Researcher: The target is dynein light chain Tctex-type 1 from Rhodymeniophycidae: MATANPNGPDSPTASNKTVPHDSAIDNALLVSHNTLDEDFIKEIVEKAVDDVIQDATYSHDATNVWANKIAELLVRTLVNVDRDNKYIVTSMIVQNLRQGMRSATSCFWNAQTDNGYSLTREKNGMYVITTVFICKA

The starting nanobody, numbered sequentially like the target, is: QVQLVESGGGLVQPGGSLRLSCVDSRSTSSNTFRNWYRQAPGKERELVAALYLEKHTKYADSVKGRFTISRDNAKNTVYLQMRDLKPEDTAVYYCNLWIFGSEDPGPWGQGTQVTVSS

Modeller: All structures and changes in binding here are predictions, not measurements.

Researcher: What do F33L in CDR1 and F100P and E103V in CDR3 do together?

Modeller: Predicted binding is greatly reduced. In the starting design, our reference, F33 rests against target F40, T77 and V81, and F100 against I44, K47, A48, L73 and T77, while E103 only grazes R76. Losing both rings may remove important hydrophobic contact, but the mutant has no reliable placement, and no single mutation can be blamed.

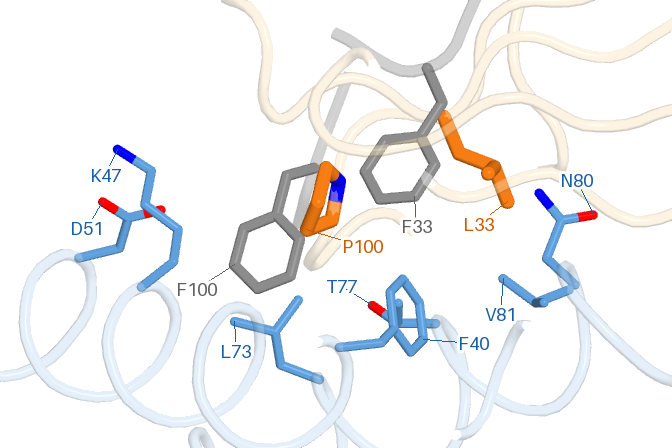
F100P and F33L near target F40, L73, T77 and V81, with old side chains gray, new ones orange and target residues blue. Dashes in these pictures mark polar contacts in a single prediction; only those that persist from model to model count as bonds in the text.

Researcher: And L53I, in CDR2?

Modeller: It scores far below the reference. Leucine lies against target F40, E43 and K47. Isoleucine keeps E43 and K47 and adds a backbone hydrogen bond to E43, but loses F40, and the nanobody binds in a different pose. Branching closer to the backbone probably fits this spot poorly.

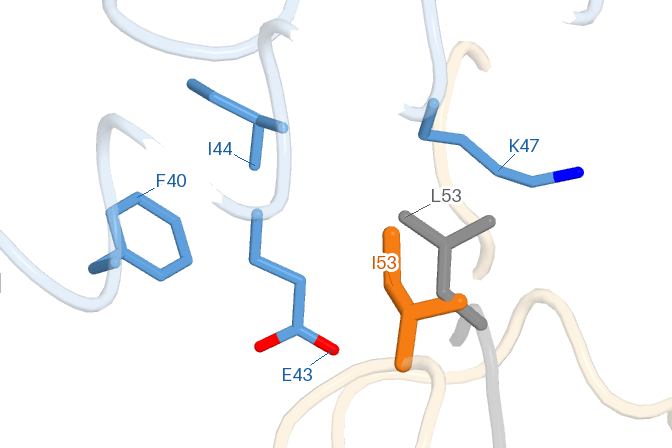
L53I with target F40, E43, I44 and K47.

Researcher: How about H56K, in the same loop?

Modeller: That is expected to be a much weaker binder. Histidine contacts target D39 and F40 and hydrogen-bonds to E43. Lysine retains F40 and forms a salt bridge with D37, but gives up D39 and E43. A flexible, charged chain seems a poor substitute for a polar ring, even among acidic neighbours.

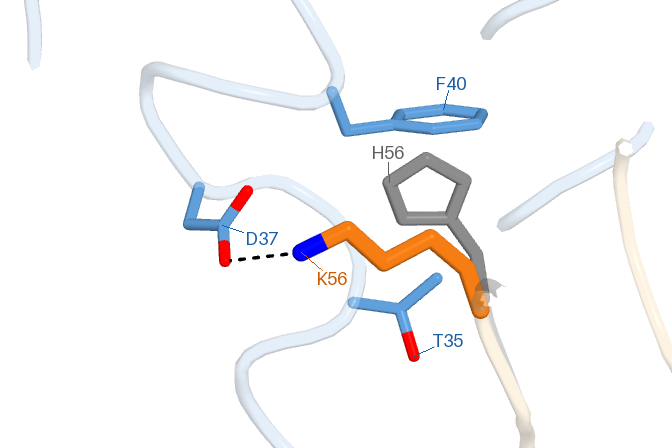
H56K with target T35, D37 and F40, the old binder laid onto the new pose.

Researcher: What happens with F100E?

Modeller: Predicted binding is reduced. Glutamate still touches target I44, L73 and T77, but loses K47 and A48 and brings its negative charge near D51. Repulsion and the cost of burying a charge probably outweigh the gains nearby, where binder W98 reaches V81 and the backbones of G101 and S102 hydrogen-bond to T77 and N80.

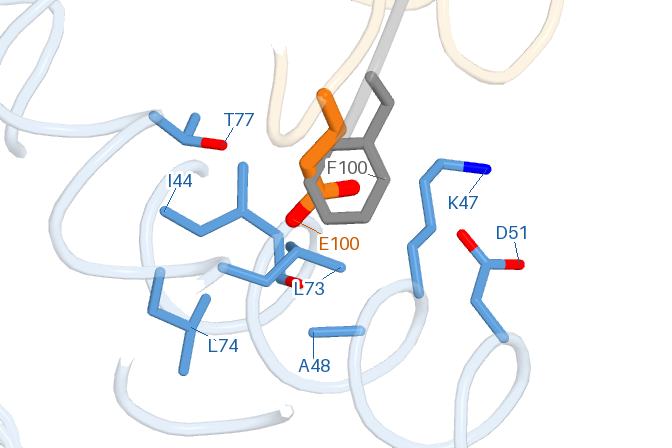
F100E with target I44, D51, L73 and T77.

Researcher: And serine there, F100S?

Modeller: It scores far below the reference, with no dependable pose. Serine is presumably too small and polar to cover the patch around target I44, L73 and T77 that phenylalanine occupies.

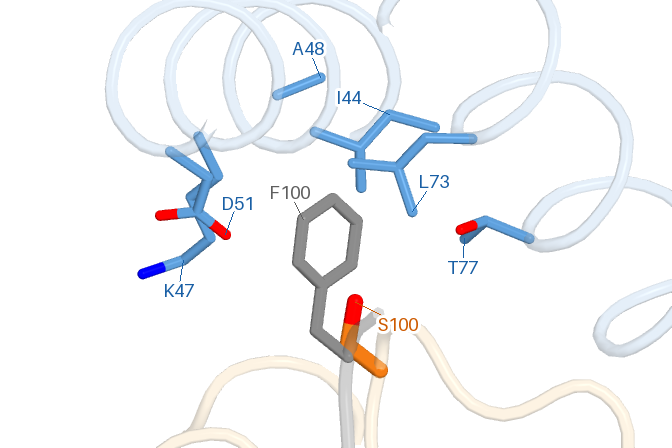
F100S with target I44, K47, L73 and T77, the variant laid onto the earlier design's pose.

Researcher: What does E103D do?

Modeller: Predicted binding is essentially unchanged, so the reference stays. Glutamate hardly reaches target R76, whereas the shorter aspartate forms a salt bridge with it in a shifted pose. Water may compete for this pair, leaving little net gain.

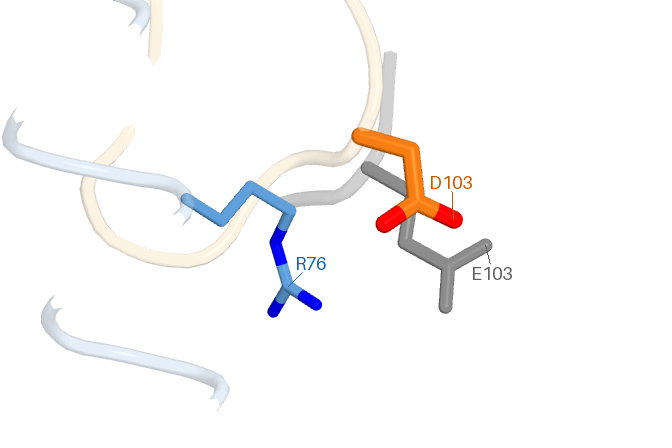
E103D with target R76.

Researcher: What about Y52I and K58S in CDR2, with E103W?

Modeller: Together they sharply reduce predicted binding. Y52 lies on target F40 and V81; isoleucine trades V81 for E43. S58 hydrogen-bonds to the backbone of target T35, which lysine rested against, and W103 leans on R76. The pose shifts, binder F33 exchanges V81 for I44, and binder Y37 hydrogen-bonds to the backbones of N80 and V81. Lost packing on V81 may matter, but the mutations cannot be separated.

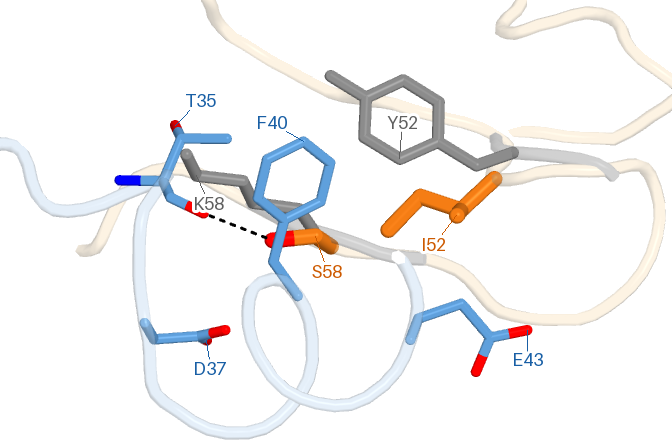
K58S and Y52I with target T35, F40 and E43, the old binder laid onto the new pose.

Researcher: And F33A alone?

Modeller: It is expected to be a weaker binder. The ring spans target F40, T77 and V81, while alanine makes no lasting contact. Binder Y52, H56 and T57 gain contacts with N80, E43 and T35 respectively, but these apparently cannot replace the hydrophobic cover.

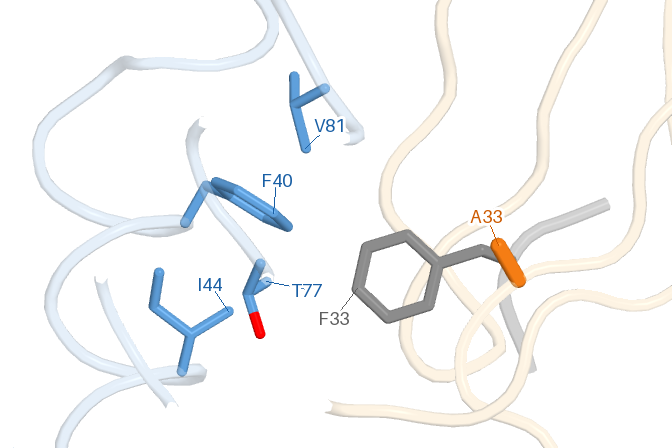
F33A with target F40, I44, T77 and V81.

Researcher: How does a design with S30T, F33S and F100I fare?

Modeller: It scores far below the reference. T30 brushes target K47, where serine had no stable contact. S33 loses the ring's contacts, I100 keeps only T77, and binder N31 loses its hydrogen bond to K47. Binder Y52 and T57 gain contacts with T35, yet the thinner packing on the helices plausibly dominates.

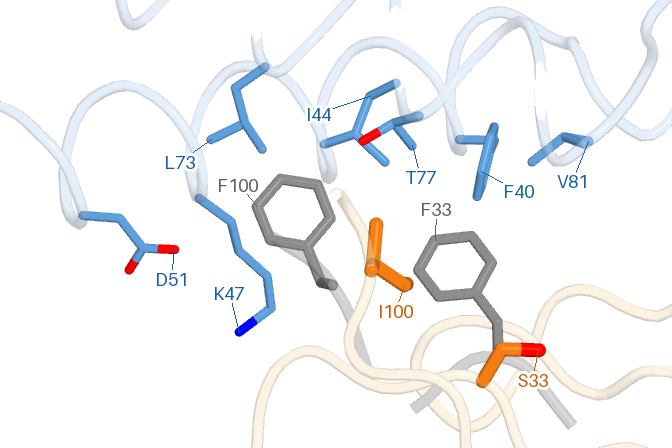
F100I and F33S with target F40, I44, L73, T77 and V81.

Researcher: What about H56Y?

Modeller: Predicted binding is improved, and this becomes the reference. Tyrosine keeps histidine's contacts with target D39 and F40 and its hydrogen bond to E43. It also packs against E43 and hydrogen-bonds to the D39 backbone, while the backbone of binder T57 bonds to T35. A larger ring with a hydroxyl seems to supply both the packing and the polar contacts this site accepts.

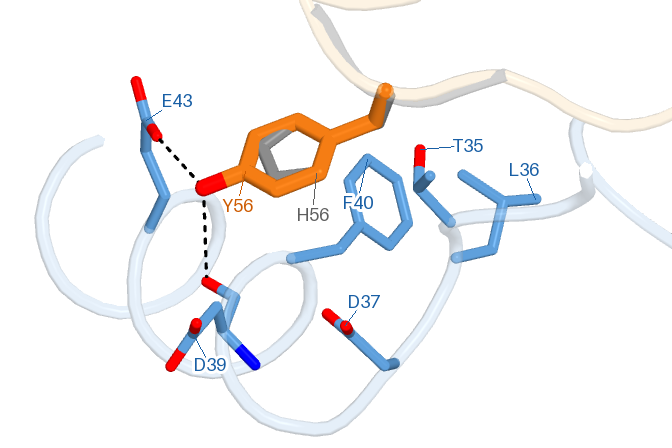
H56Y with target D39, F40 and E43, the old binder laid onto the new pose.

Researcher: On that reference, what do T57R, F100L and G101F do?

Modeller: The design scores above it and becomes the new reference, keeping Y56. In CDR2, R57 retains threonine's packing on target V31 and its backbone bonds with T35, but drops the bonds to H33 and L36 and the side-chain bond to T35. L100 covers less than phenylalanine, just K47 and T77. However, where glycine only skimmed L73 and R76, F101 lies against K47, A48, D51 and L73, its backbone bonding to R76. The new ring appears to take over part of the old one's job, though the gain belongs to the combination.

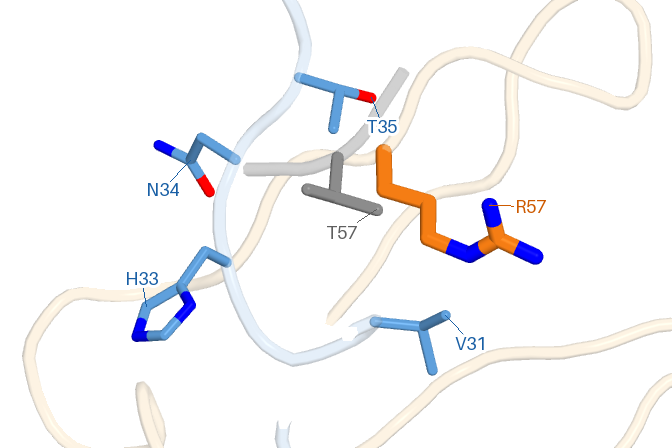
T57R with target V31, H33, N34 and T35.

Researcher: What if F101M follows?

Modeller: Predicted binding is strongly reduced. Methionine keeps target A48, D51 and L73, but loses K47 and the backbone bond to R76. The pose shifts, pulling binder Y52 off L36 and R57 off V31 and T35. Hydrophobicity alone seems insufficient; a flat, rigid ring may steady the whole interface.

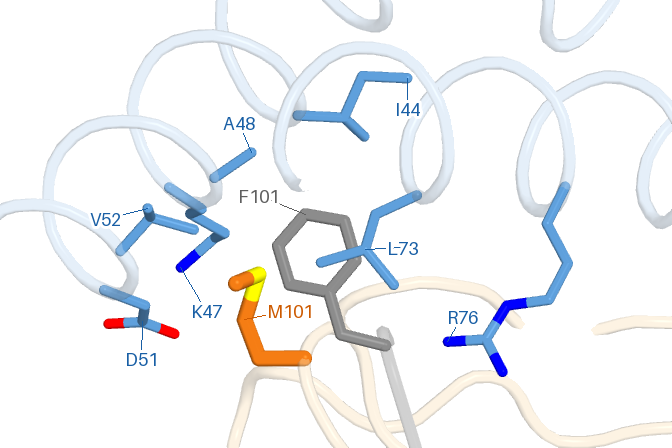
F101M with target K47, A48, D51, L73 and R76.

Researcher: And F33D, Y52W and E103W together?

Modeller: That is expected to be a far weaker binder. D33 abandons the ring's contacts, and W52 keeps target F40 and V81 but loses L36. W103, replacing a marginal glutamate, packs against V75, R76 and V79 and bonds through its backbone to R83. In the shifted pose CDR3 gains further contacts, including a salt bridge from D104 to R83, but binder N31 leaves K47 and R57 leaves V31. Losing F33 is a plausible contributor, given F33A.

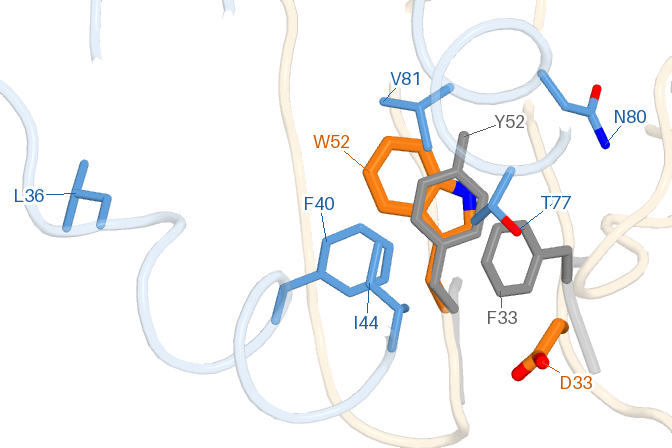
Y52W and F33D with target L36, F40, T77 and V81.

Researcher: What about T32Y in CDR1, K55R in CDR2 and D104E in CDR3?

Modeller: They score far below the reference. Binder positions 32 and 104 have no persistent target contact before or after. K55 forms a salt bridge with target E43, whereas arginine only grazes H33, D39 and E43. The pose shifts, and binder N31, Y52 and R57 lose packing on K47, L36 and V31 respectively. Keeping the charge does not preserve the bridge here, though any of the mutations could be responsible.

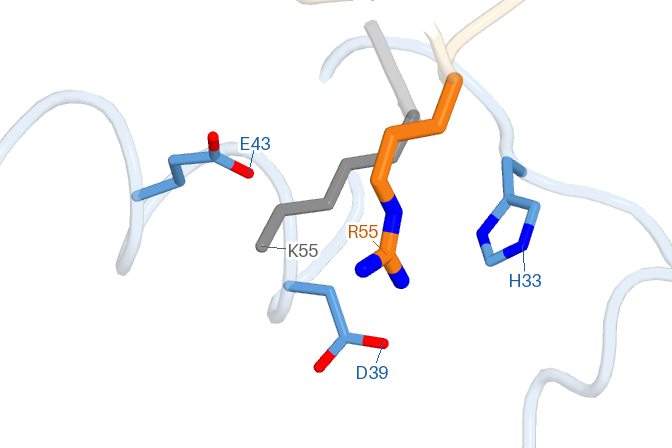
K55R with target H33, D39 and E43.

Researcher: How do L53Y, K55H and K58W compare?

Modeller: Predicted binding is heavily reduced. Y53 loses leucine's hold on target F40, E43 and K47, and H55 scarcely reaches E43. In the reference, K58 touches L36, hydrogen-bonds to the V81 backbone and pairs with D82; tryptophan merely rests on V81 and D82. The pose shifts, binder F33 leaves T77, and Y52 trades L36 and V81 for E43. A new salt bridge from binder D61 to target K136 apparently cannot offset these losses.

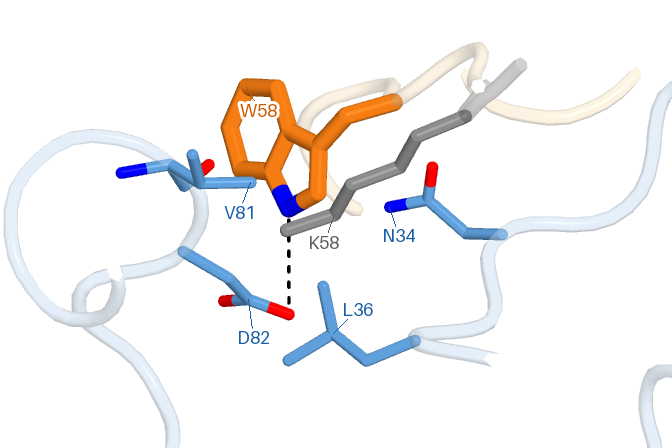
K58W with target N34, L36, V81 and D82.

Researcher: And Y52M, Y56N and K58Y?

Modeller: This is expected to be a much weaker binder. M52 keeps target F40 and V81 but swaps L36 for T35. N56 retains only F40, losing tyrosine's hydrogen bonds, and Y58 touches T35 in place of lysine's partners. As the pose shifts, binder K55 loses its salt bridge, and N31 and F33 lose packing on K47 and T77. The mutations probably disrupt CDR2's polar network jointly.

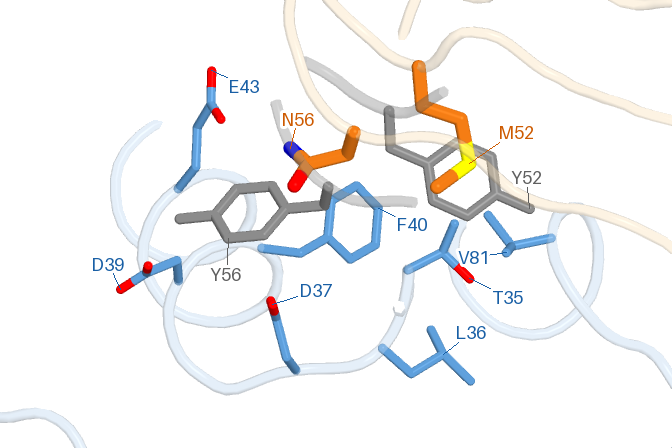
Y56N and Y52M with target L36, D39, F40, E43 and V81.

Researcher: What does F101S do?

Modeller: It scores far below the reference. Serine only skims target D51, L73 and R76, where phenylalanine packed broadly. The pose shifts: binder L100 gains I44 and A48 and Y52 gains T35, but packing by N31 on K47, Y52 on L36 and R57 on V31 disappears. As with methionine, the ring seems hard to replace once position 100 is leucine.

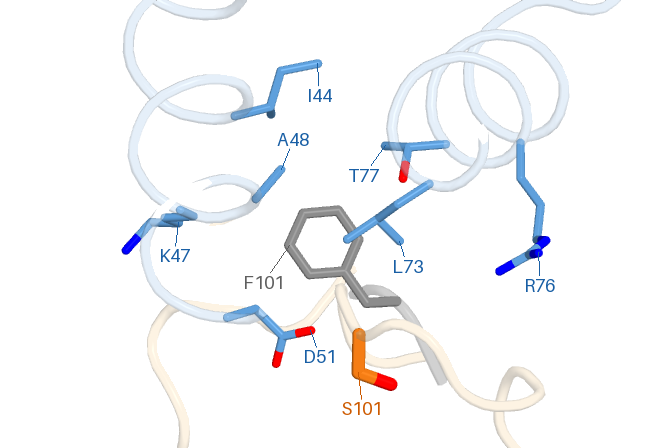
F101S with target K47, A48, D51, L73 and R76.

Researcher: Which design is best overall?

Modeller: The one carrying H56Y, T57R, F100L and G101F. It scores far above the start, with a confidently predicted interface.

Its sequence is: QVQLVESGGGLVQPGGSLRLSCVDSRSTSSNTFRNWYRQAPGKERELVAALYLEKYRKYADSVKGRFTISRDNAKNTVYLQMRDLKPEDTAVYYCNLWILFSEDPGPWGQGTQVTVSS

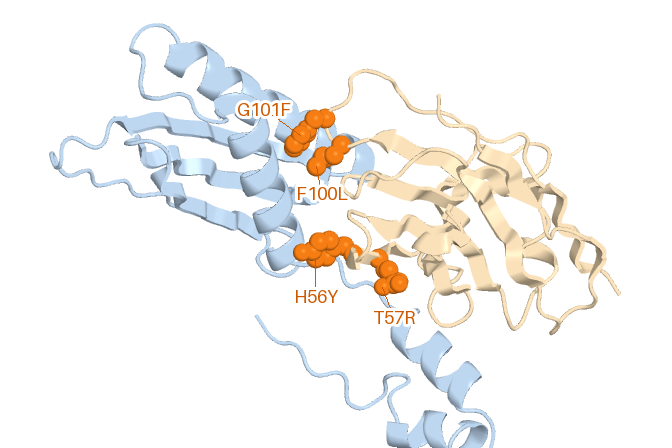
The whole final complex, with the target pale blue, the binder pale orange and side chains that differ from the start as orange spheres.

Researcher: So what does this target want from a binder?

Modeller: The predictions favor hydrophobic cover on its helices. Binder F33 and Y52 share target F40 and V81, L53 spans F40, E43 and K47, and W98 rests on T77 and N80. The patch around target A48 and L73 appears to need an aromatic ring from CDR3, either F100 or, in the best design, F101 beside L100.

Around that core, they favor well-placed polar groups: tyrosine at binder position 56 for target D39 and E43, lysines at 55 and 58 for E43 and D82, and N31 for K47. Binder R57 and Y59 hold the target loop from V31 to T35, largely through backbone hydrogen bonds, so arginine itself may not be essential.

They disfavor small residues in place of the rings at binder positions 33, 100 and 101, methionine at 101, isoleucine at 53, lysine at 56, and an acid at 100 near target D51. An added salt bridge alone does not ensure better predicted binding, especially when it costs existing packing.